The site on this bacterial plasmid stabilization protein posed a mixed chemical problem. Its largely helical surface placed hydrophobic side chains among charged and polar ones, and a binder covering the former risks cutting the latter off from water. The binder here was a nanobody (VHH).

Target sequence: MGKFDIVVRPAARQDLKAIYNWISERASPAIAITYVRRIQSSYDALSDFPERGTRRDHLMTGLRTFGIDRRVTIAFRIDGSSVVILRILYGGRDLEGAIAEEKD

Starting nanobody: QVQLVESGGGLVQAGGTLKLSCAASGSIADMLNVAWYRQAPGKQRELVASIFSGGSTRYADSVKGRFTISKDNAENTLYLRMNSLKPEDTAVYYCKAFDIEVFGIRYYWGQGTQVTVSS

Folding the sequences together gives this model.
């Protein structure tokens, strides 16, 4: 199997936008853009290394998570030849609650 | 794809008021940041005012207290109300928006509208 396609779910895209807004308001737009690009690079790497992170099968079958700077959690799963980014959670946001919204 | 079109510029005497509009061809409700920039002859383009999708605003020091940025998500329109205009405010005013894509950031710029403030 070559590279996996990266698919970003609507909820994850909105999560990323919320992170941008939060950082922009508290620091600056430039800092926020840099951080957003860092998050994007981190999940882009899953196209080559999709089986990284910690398994969370108790929350959703096939669920995996990995962290960035102990501040961001990327929640994803592998679906065929695709890596599906389900949520991108900043700070202490509730992983279990967020994943419950994505199960259907 | 979003297109931005500015309007409302013109010639006005010092102390006067203008209201600029920026009509978007697509939804601006989902844009992370919408802003007005300006460029005077021989100078670099500078930020005038911006509004984040959460509603907070930021202004250049030179316009604070005189200019107000606002947006109407239902009409897909960004506004700049300019009071107490000075000759130094003479410039081409540009509307800017941006959004986040899966693997990048996309910026949209309007073509600009001229504001000329005479003494």
């Amino acid at each position: 199997m070559g590279k996996f396609d990266i698919v970003v779910r609507p909820a994850a895209r909105q999560d990323l936008k919320a992170i941008y807004n939060w950082i922009s308001e508290r620091a600056s737009p430039a800092i926020a853009i840099t951080y957003v690009r860092r998050i994007q690079s981190s999940y882009d790497a899953l196209s080559d290394f999709p089986e990284r992170g910690t398994r969370r099968d108790h929350l959703m079958t096939g669920l995996r998570t990995f962290g960035i700077d102990r501040r961001v959690t990327i929640a994803f799963r592998i679906d065929g030849s695709s890596v599906v980014i389900l949520r991108i959670l900043y700070g202490g946001r509730d992983l279990e609650g967020a994943i419950a919204e994505e199960k259907d | 794809q979003v297109q931005l079109v500015e309007s409302g510029g013109g010639l006005v005497q010092a102390g006067g008021t203008l209201k600029l509009s920026c009509a978007a061809s697509g939804s601006i409700a989902d844009m992370l940041n919408v802003a007005w920039y300006r460029q005077a002859p021989g100078k670099q383009r500078e930020l005038v005012a911006s509004i984040f999708s959460g509603g907070s605003t930021r202004y250049a020091d030179s316009v604070k207290g005189r200019f107000t940025i606002s947006k109407d998500n239902a009409e897909n329109t960004l506004y700049l109300r300019m009071n107490s205009l000075k000759p130094e405010d003479t410039a081409v005013y540009y509307c800017k928006a941006f959004d986040i894509e899966v693997f990048g950031i996309r910026y949209y710029w309007g073509q600009g509208t001229q504001v000329t403030v005479s003494s």

All structures and binding changes below came from computational predictions, not measurements. Numbering runs sequentially along each chain, with no antibody scheme applied.

In the starting model, CDR1 lay against target Lys17 and Tyr20, CDR2 ran from target Asn21 to Pro29, and CDR3 crossed the helices to reach a strand at target Ile6 and Val8. Each round was compared with the baseline, meaning the best design up to that point.

## Round 1: Asp99Asn and Ile100Val

Asp99Asn and Ile100Val, when placed in the baseline, shifted predicted binding unfavorably. In CDR3, Asp99 had formed salt bridges with target Arg13 and Lys17, while Ile100 rested against target Leu16, Tyr20 and Val36. Removing the negative charge and shortening the hydrophobe could each have hurt, but the variant had no reliable pose to check this against.

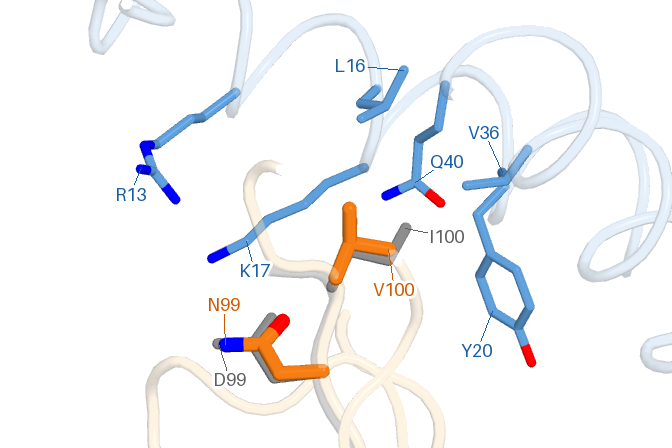
Asp99Asn and Ile100Val near target Arg13, Leu16, Lys17 and Tyr20, with old side chains gray, new ones orange and target residues blue. Only one of the repeated predictions is pictured each time, with dashes for its possible hydrogen bonds; a bond that most other predictions lack is treated as absent in the text.

## Round 2: Asn33Tyr and Ile105Tyr

With Asn33Tyr and Ile105Tyr, predicted binding was probably indistinguishable from the baseline. Asn33 in CDR1 had lacked a steady partner, and tyrosine there only grazed target Tyr20. In CDR3, Tyr105 leaned on target Ile33 and Arg37 just as isoleucine had. The rings apparently added little, and neither was kept.

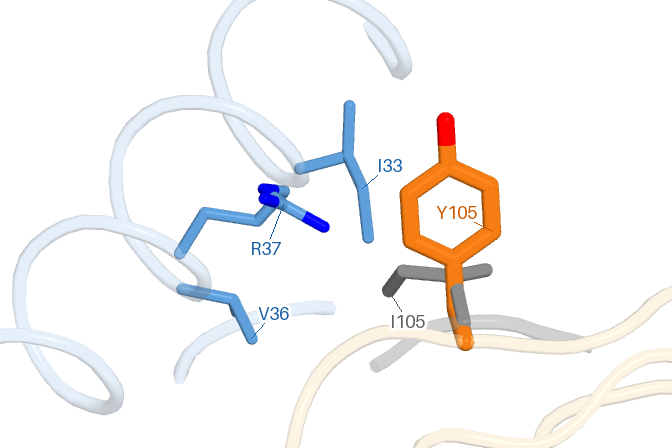
Ile105Tyr beside target Ile33, Val36 and Arg37.

## Round 3: Ile100Leu and Gly104Lys

Introducing Ile100Leu and Gly104Lys gave a large decline in predicted binding. Gly104 in CDR3 had made a backbone hydrogen bond to target Gln40, and the variant could not be placed with confidence. Leucine preserved the hydrophobic character of position 100, whereas lysine added bulk and charge where there had been no side chain. That made lysine the likelier culprit, though it was not tested alone.

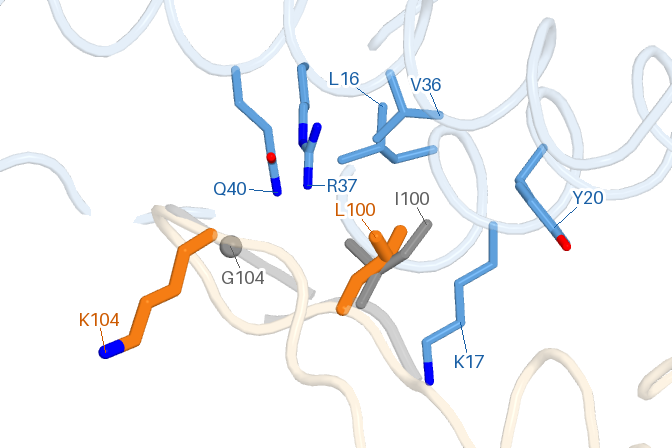
Ile100Leu and Gly104Lys with target Leu16, Tyr20, Arg37 and Gln40.

## Round 4: Ile100Glu and Glu101Tyr

The prediction for Ile100Glu and Glu101Tyr: a large setback. Glutamate at 100 would have put a carboxylate against target Leu16, Tyr20 and Val36, probably at a steep cost in lost hydration. Its CDR3 neighbor Glu101 had bonded to target Gln40 through the backbone, which tyrosine could in principle also do. No dependable pose emerged.

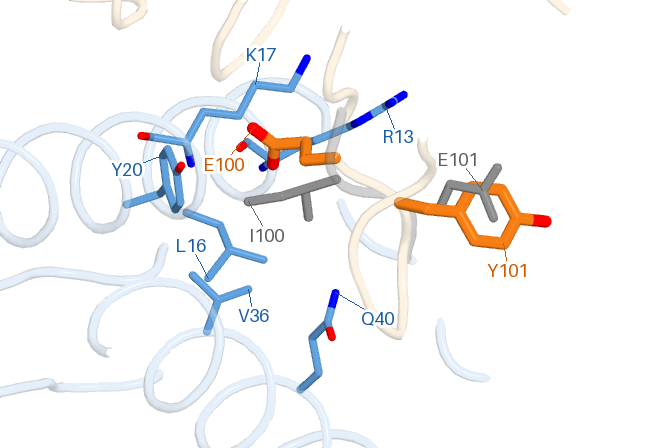
Ile100Glu and Glu101Tyr, overlaid on the baseline pose, near target Leu16, Tyr20, Val36 and Gln40.

## Round 5: Ser56Lys and Ile100Lys

Placing Ser56Lys and Ile100Lys in the baseline shifted modelled binding sharply for the worse. Ser56 in CDR2 had hydrogen-bonded to target Glu25, so lysine might have found a salt bridge there, but the complex was too uncertain to tell. At 100, a positive charge presumably suited the hydrophobic patch poorly too, especially with target Arg13 and Lys17 nearby.

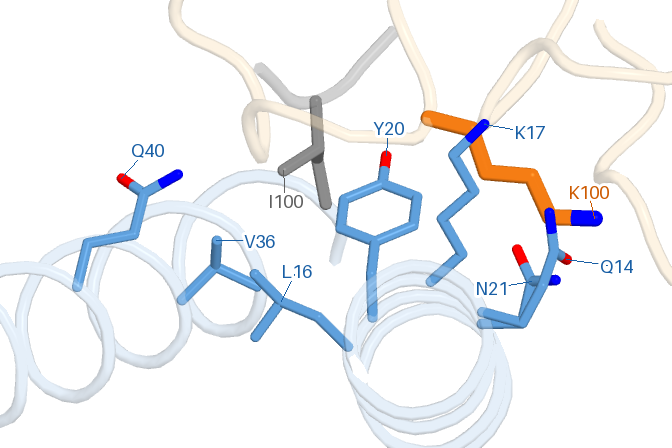
Ile100Lys, overlaid on the baseline pose, near target Leu16, Lys17, Tyr20 and Val36.

## Round 6: Phe52Leu and Ile100Gly

Phe52Leu with Ile100Gly was predicted to bind far more loosely than the baseline. The ring of Phe52 in CDR2 had covered target Ser24 and Pro29, and the variant found no convincing pose. Glycine removed the side chain facing target Leu16 and may have slackened CDR3 as well. The contribution of Leu52 could not be separated from that.

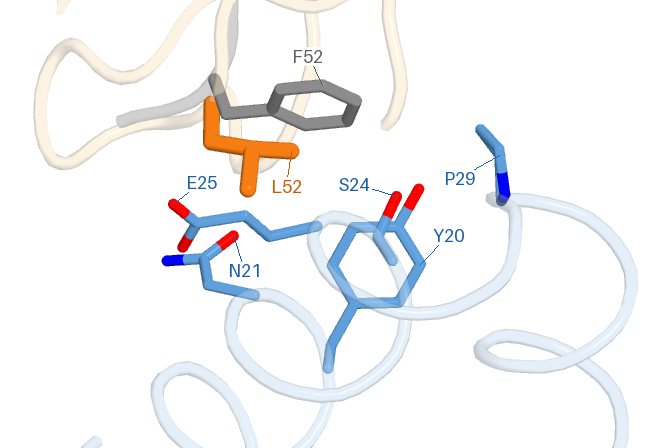
Phe52Leu beside target Tyr20, Ser24 and Pro29.

## Round 7: Gly104Leu and Tyr107Phe

Introducing Gly104Leu and Tyr107Phe brought a decline in computed binding. Tyr107 in CDR3 had only brushed target Ile33, so losing its hydroxyl looked like the milder change. A bulky residue at 104 may have disturbed the backbone's approach to target Gln40, although the new contacts were unresolved.

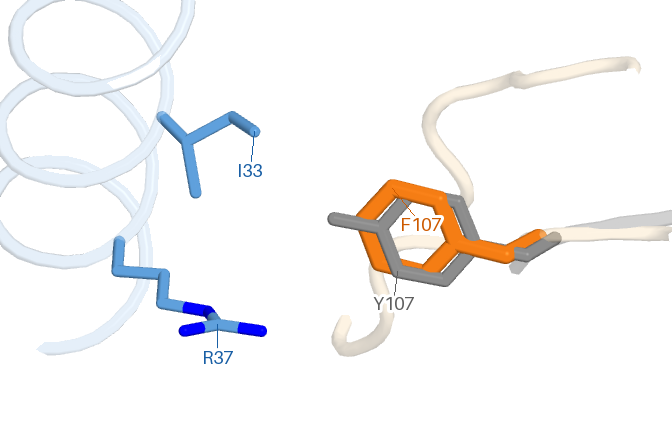
Tyr107Phe near target Ile33 and Arg37.

## Round 8: Phe103Asn and Gly104Asn

Phe103Asn and Gly104Asn amounted to a predicted setback. Phe103 in CDR3 had lain against target Ile6 and Asp44, and a small amide would replace little of that nonpolar surface. No trustworthy pose remained. Charged, hydrophobic and polar replacements of Gly104 had now all appeared in losing pairs, suggesting that the loop needed glycine's size or flexibility.

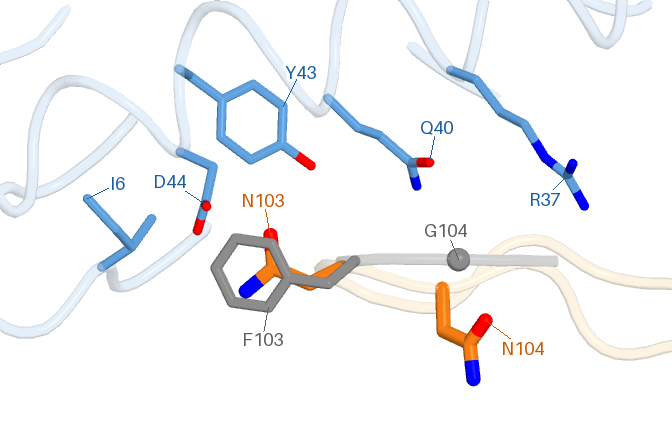
Phe103Asn and Gly104Asn with target Ile6, Gln40, Tyr43 and Asp44.

## Round 9: Leu32Ser and Phe103Val

Leu32Ser and Phe103Val, once in the baseline, moved predicted binding unfavorably. Leu32 in CDR1 had nestled against target Lys17 and Tyr20, whose aliphatic stem and ring are natural partners for leucine. Both mutations removed hydrophobic bulk, a plausible cause of the loss, though the variant's placement was uncertain.

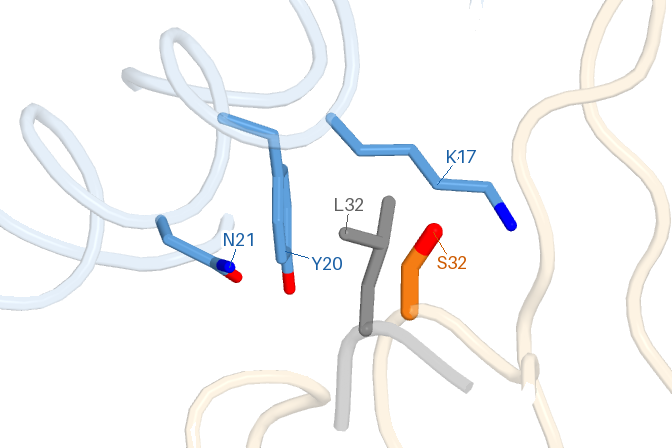
Leu32Ser beside target Lys17, Tyr20 and Asn21.

## Round 10: Leu32Asp and Phe103Asn

Leu32Asp with Phe103Asn came out of the prediction as probably looser than the baseline. Aspartate could conceivably have paired with target Lys17, but no reliable pose supported that. Any such attraction seemingly failed to repay the hydrophobic contact given up at target Tyr20 and Ile6.

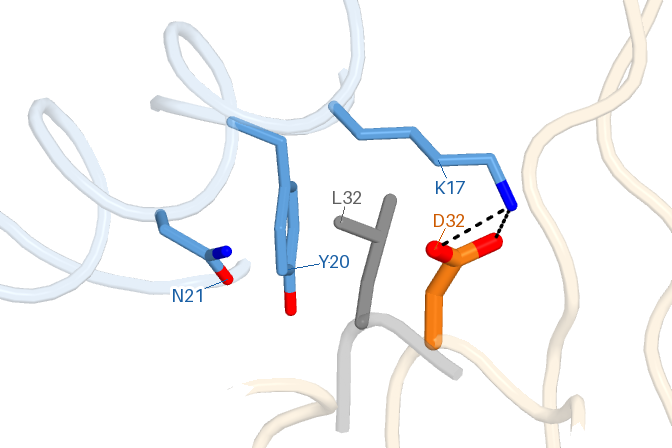
Leu32Asp beside target Lys17, Tyr20 and Asn21.

## Round 11: Asp30Val and Phe103Trp

Introducing Asp30Val and Phe103Trp lowered predicted binding. Asp30 in CDR1 had made a backbone hydrogen bond to target Lys17, and valine removed a negative charge near that basic residue. Tryptophan may have been too large for the space by target Ile6 and Asp44. Without a credible complex, both explanations stayed tentative.

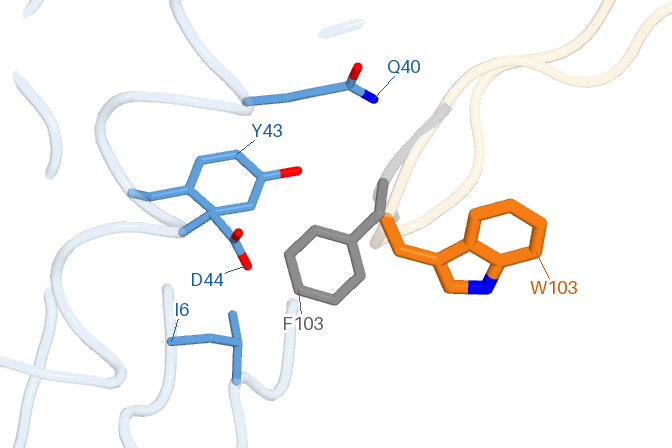
Phe103Trp with target Ile6, Gln40, Tyr43 and Asp44.

## Round 12: Ile105Asn and Arg106Pro

The computed result for Ile105Asn and Arg106Pro: a large setback. Asparagine put a polar group where Ile105 had met target Ile33 and Arg37. Binder Arg106 had no consistent target contact, but proline restricts the backbone and removes an amide hydrogen, so it could have distorted CDR3 anyway. The variant did not settle into a clear pose.

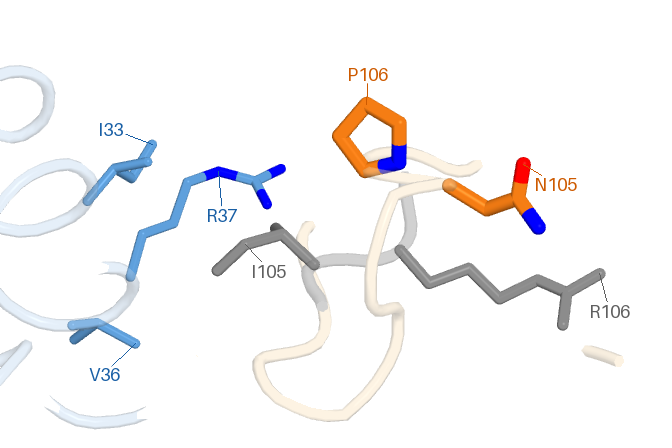
Ile105Asn and Arg106Pro, overlaid on the baseline pose, near target Ile33, Val36 and Arg37.

## Round 13: Arg58Ser and Phe103Pro

Arg58Ser and Phe103Pro, when placed in the baseline, weakened predicted binding greatly. Arg58 in CDR2 had only skimmed target Ser24 and Ala27 through Pro29. Proline at 103 sat between binder Val102 and Gly104, whose backbones had bonded to target Tyr43 and Gln40 respectively. It may have bent that segment out of position, though the bound geometry was unresolved.

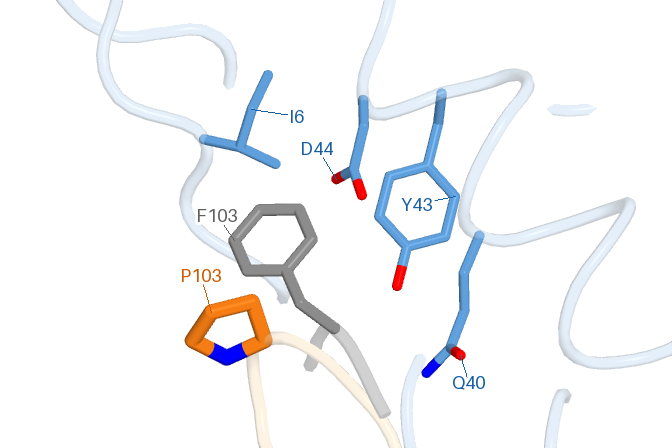
Phe103Pro with target Ile6, Gln40, Tyr43 and Asp44.

## Round 14: Phe52Thr and Ile100Leu

Phe52Thr with Ile100Leu was predicted to bind far more tightly, and it replaced the starting design as the baseline. The mutated residues' own contacts did not explain this. Thr52 gave up target Ser24 and Pro29 for a light touch on Tyr20 and Asn21, while Leu100 kept only target Leu16 among isoleucine's partners.

The gains appeared elsewhere: binder Asn33 hydrogen-bonded to target Tyr20, binder Arg58 settled onto target Pro29, and binder Val102 reached target Ile6. Perhaps the smaller residue at 52 and different branching at 100 let the whole nanobody seat better. Neither mutation could take sole credit, but leucine's presence here strengthened the suspicion of Gly104Lys in round 3.

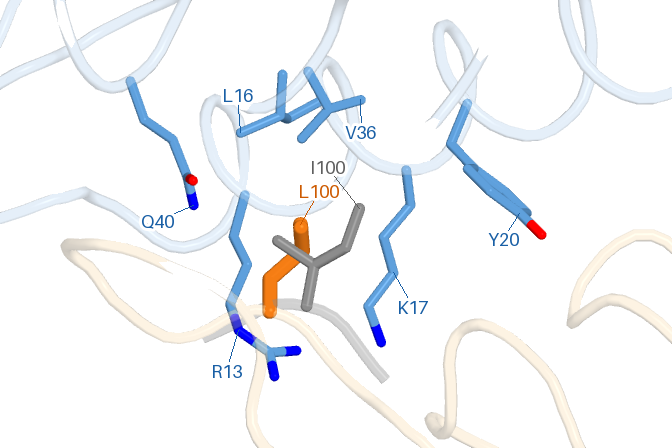
Ile100Leu among target Arg13, Leu16, Tyr20 and Val36.

## Round 15: Gly54Ser and Phe103Ile

Introducing Gly54Ser and Phe103Ile improved predicted binding, and both joined the baseline. Gly54 in CDR2 had hardly reached target Asn21, whereas serine pressed against it and hydrogen-bonded to target Glu25, a sensible match for that polar patch. Ile103 retained the contacts with target Tyr43 and Asp44 that phenylalanine had made in the previous baseline, but lost Ile6. The gain may have come from serine's new bond, isoleucine's fit, or both.

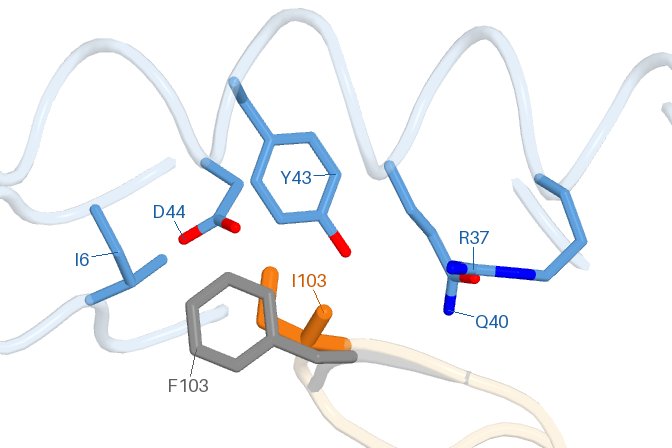
Phe103Ile with target Ile6, Gln40, Tyr43 and Asp44.

## Round 16: Arg58Asn and Ile103Asn

Arg58Asn and Ile103Asn added up to a predicted setback. By now Arg58 was hydrogen-bonding to the backbone of target Ser24 and Ala27 while lying against Pro29, and the shorter asparagine kept only a glancing contact with Pro29. Asn103 gained a hydrogen bond to target Asp44 but lost Tyr43. That bond apparently could not offset the combined losses.

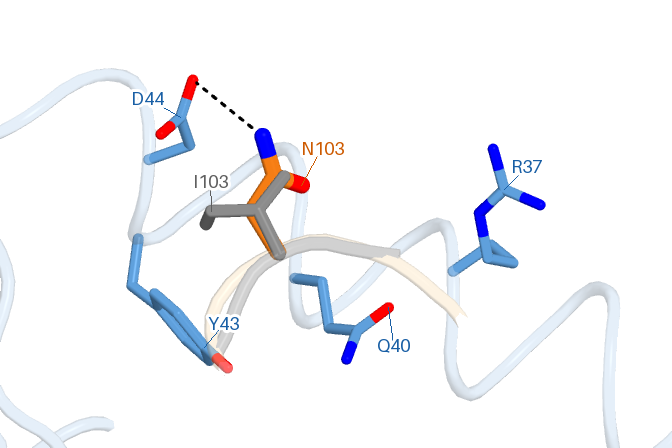
Ile103Asn beside target Gln40, Tyr43 and Asp44.

## Round 17: Phe98Trp and Val102Leu

Phe98Trp and Val102Leu, when placed in the baseline, left predicted binding about where it was. In CDR3, Trp98 kept target Ile33 but lost Tyr20. Leu102 preserved valine's contacts with target Ile6, Val8 and Tyr43 and added a backbone hydrogen bond to Gln40. Elsewhere, binder Asp30 gained a salt bridge to target Arg13, and binder Asn33 leaned on target Tyr20. Gains and losses may have cancelled, and the pair was not kept.

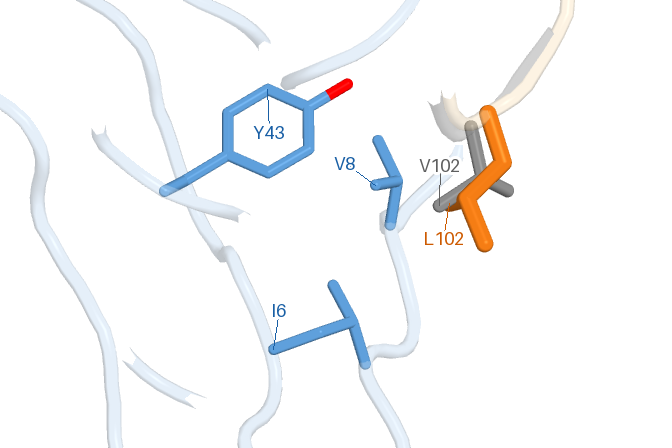
Val102Leu beside target Ile6, Val8 and Tyr43.

## Round 18: Ser53Asn and Leu100Glu

Ser53Asn with Leu100Glu was modelled as far looser than the baseline. Ser53 in CDR2 had hydrogen-bonded to target Asn21. In this baseline, Leu100 lay against target Arg13 and Leu16, with a backbone bond to Arg13. The variant had no dependable pose, but as in round 4, a carboxylate at a hydrophobic contact seemed the likelier problem.

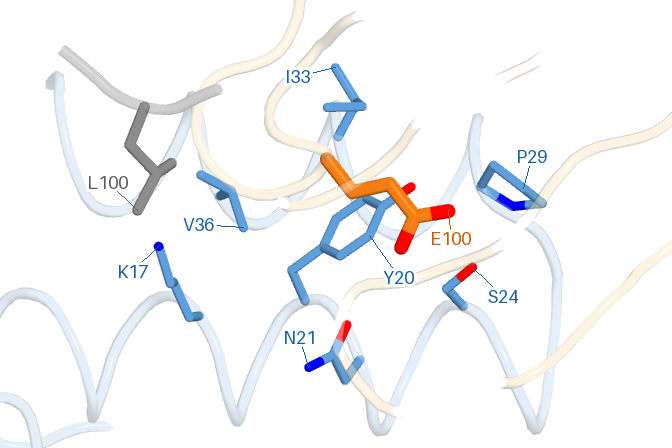
Leu100Glu, overlaid on the baseline pose, with target Lys17, Tyr20, Ile33 and Val36.

## What this target wants

The best design overall came from round 15 and carried Phe52Thr, Gly54Ser, Ile100Leu and Phe103Ile. It was predicted to bind far better than the start, with a confidently modelled interface.

Final sequence: QVQLVESGGGLVQAGGTLKLSCAASGSIADMLNVAWYRQAPGKQRELVASITSSGSTRYADSVKGRFTISKDNAENTLYLRMNSLKPEDTAVYYCKAFDLEVIGIRYYWGQGTQVTVSS

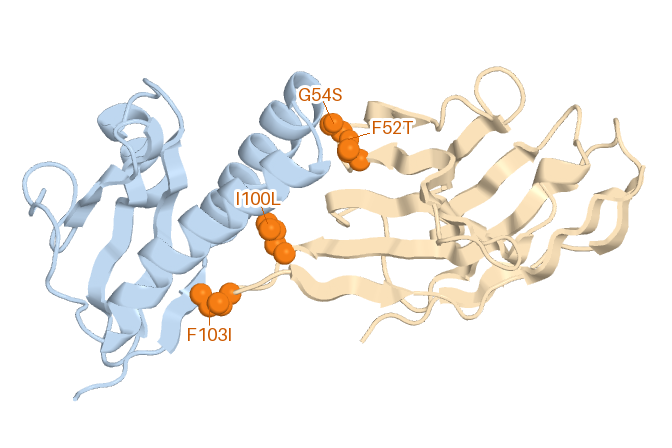
The whole final complex, with the target pale blue, the binder pale orange and the side chains changed from the start as orange spheres.

The predictions favored a CDR3 that laid hydrophobic side chains across the target: Phe98 on target Tyr20 and Ile33, Leu100 on Leu16, Val102 on Ile6 and Val8, Ile103 on Tyr43, and Ile105 on Ile33 and Arg37. Acidic Asp99 paired with target Arg13 and Lys17, while the loop's backbone bonded to target Arg13, Gln40 and Tyr43.

In CDR1, the favored design held target Tyr20 with hydrophobic Leu32 and polar Asn33. In CDR2, it had small polar residues at 52, 53, 54 and 56, around target Asn21 and Glu25, with the long Arg58 reaching the target backbone.

The predictions disfavored variants with charge or glycine at binder position 100, polar residues at 32, asparagine at 58, 99 or 105, proline in CDR3, or any tested replacement of Gly104. Hydrophobicity alone did not ensure a good result at 103, since valine and tryptophan both appeared in losing designs. Because the mutations all came in pairs, these preferences remain inferences, best supported where they recurred, at 100, 103 and 104.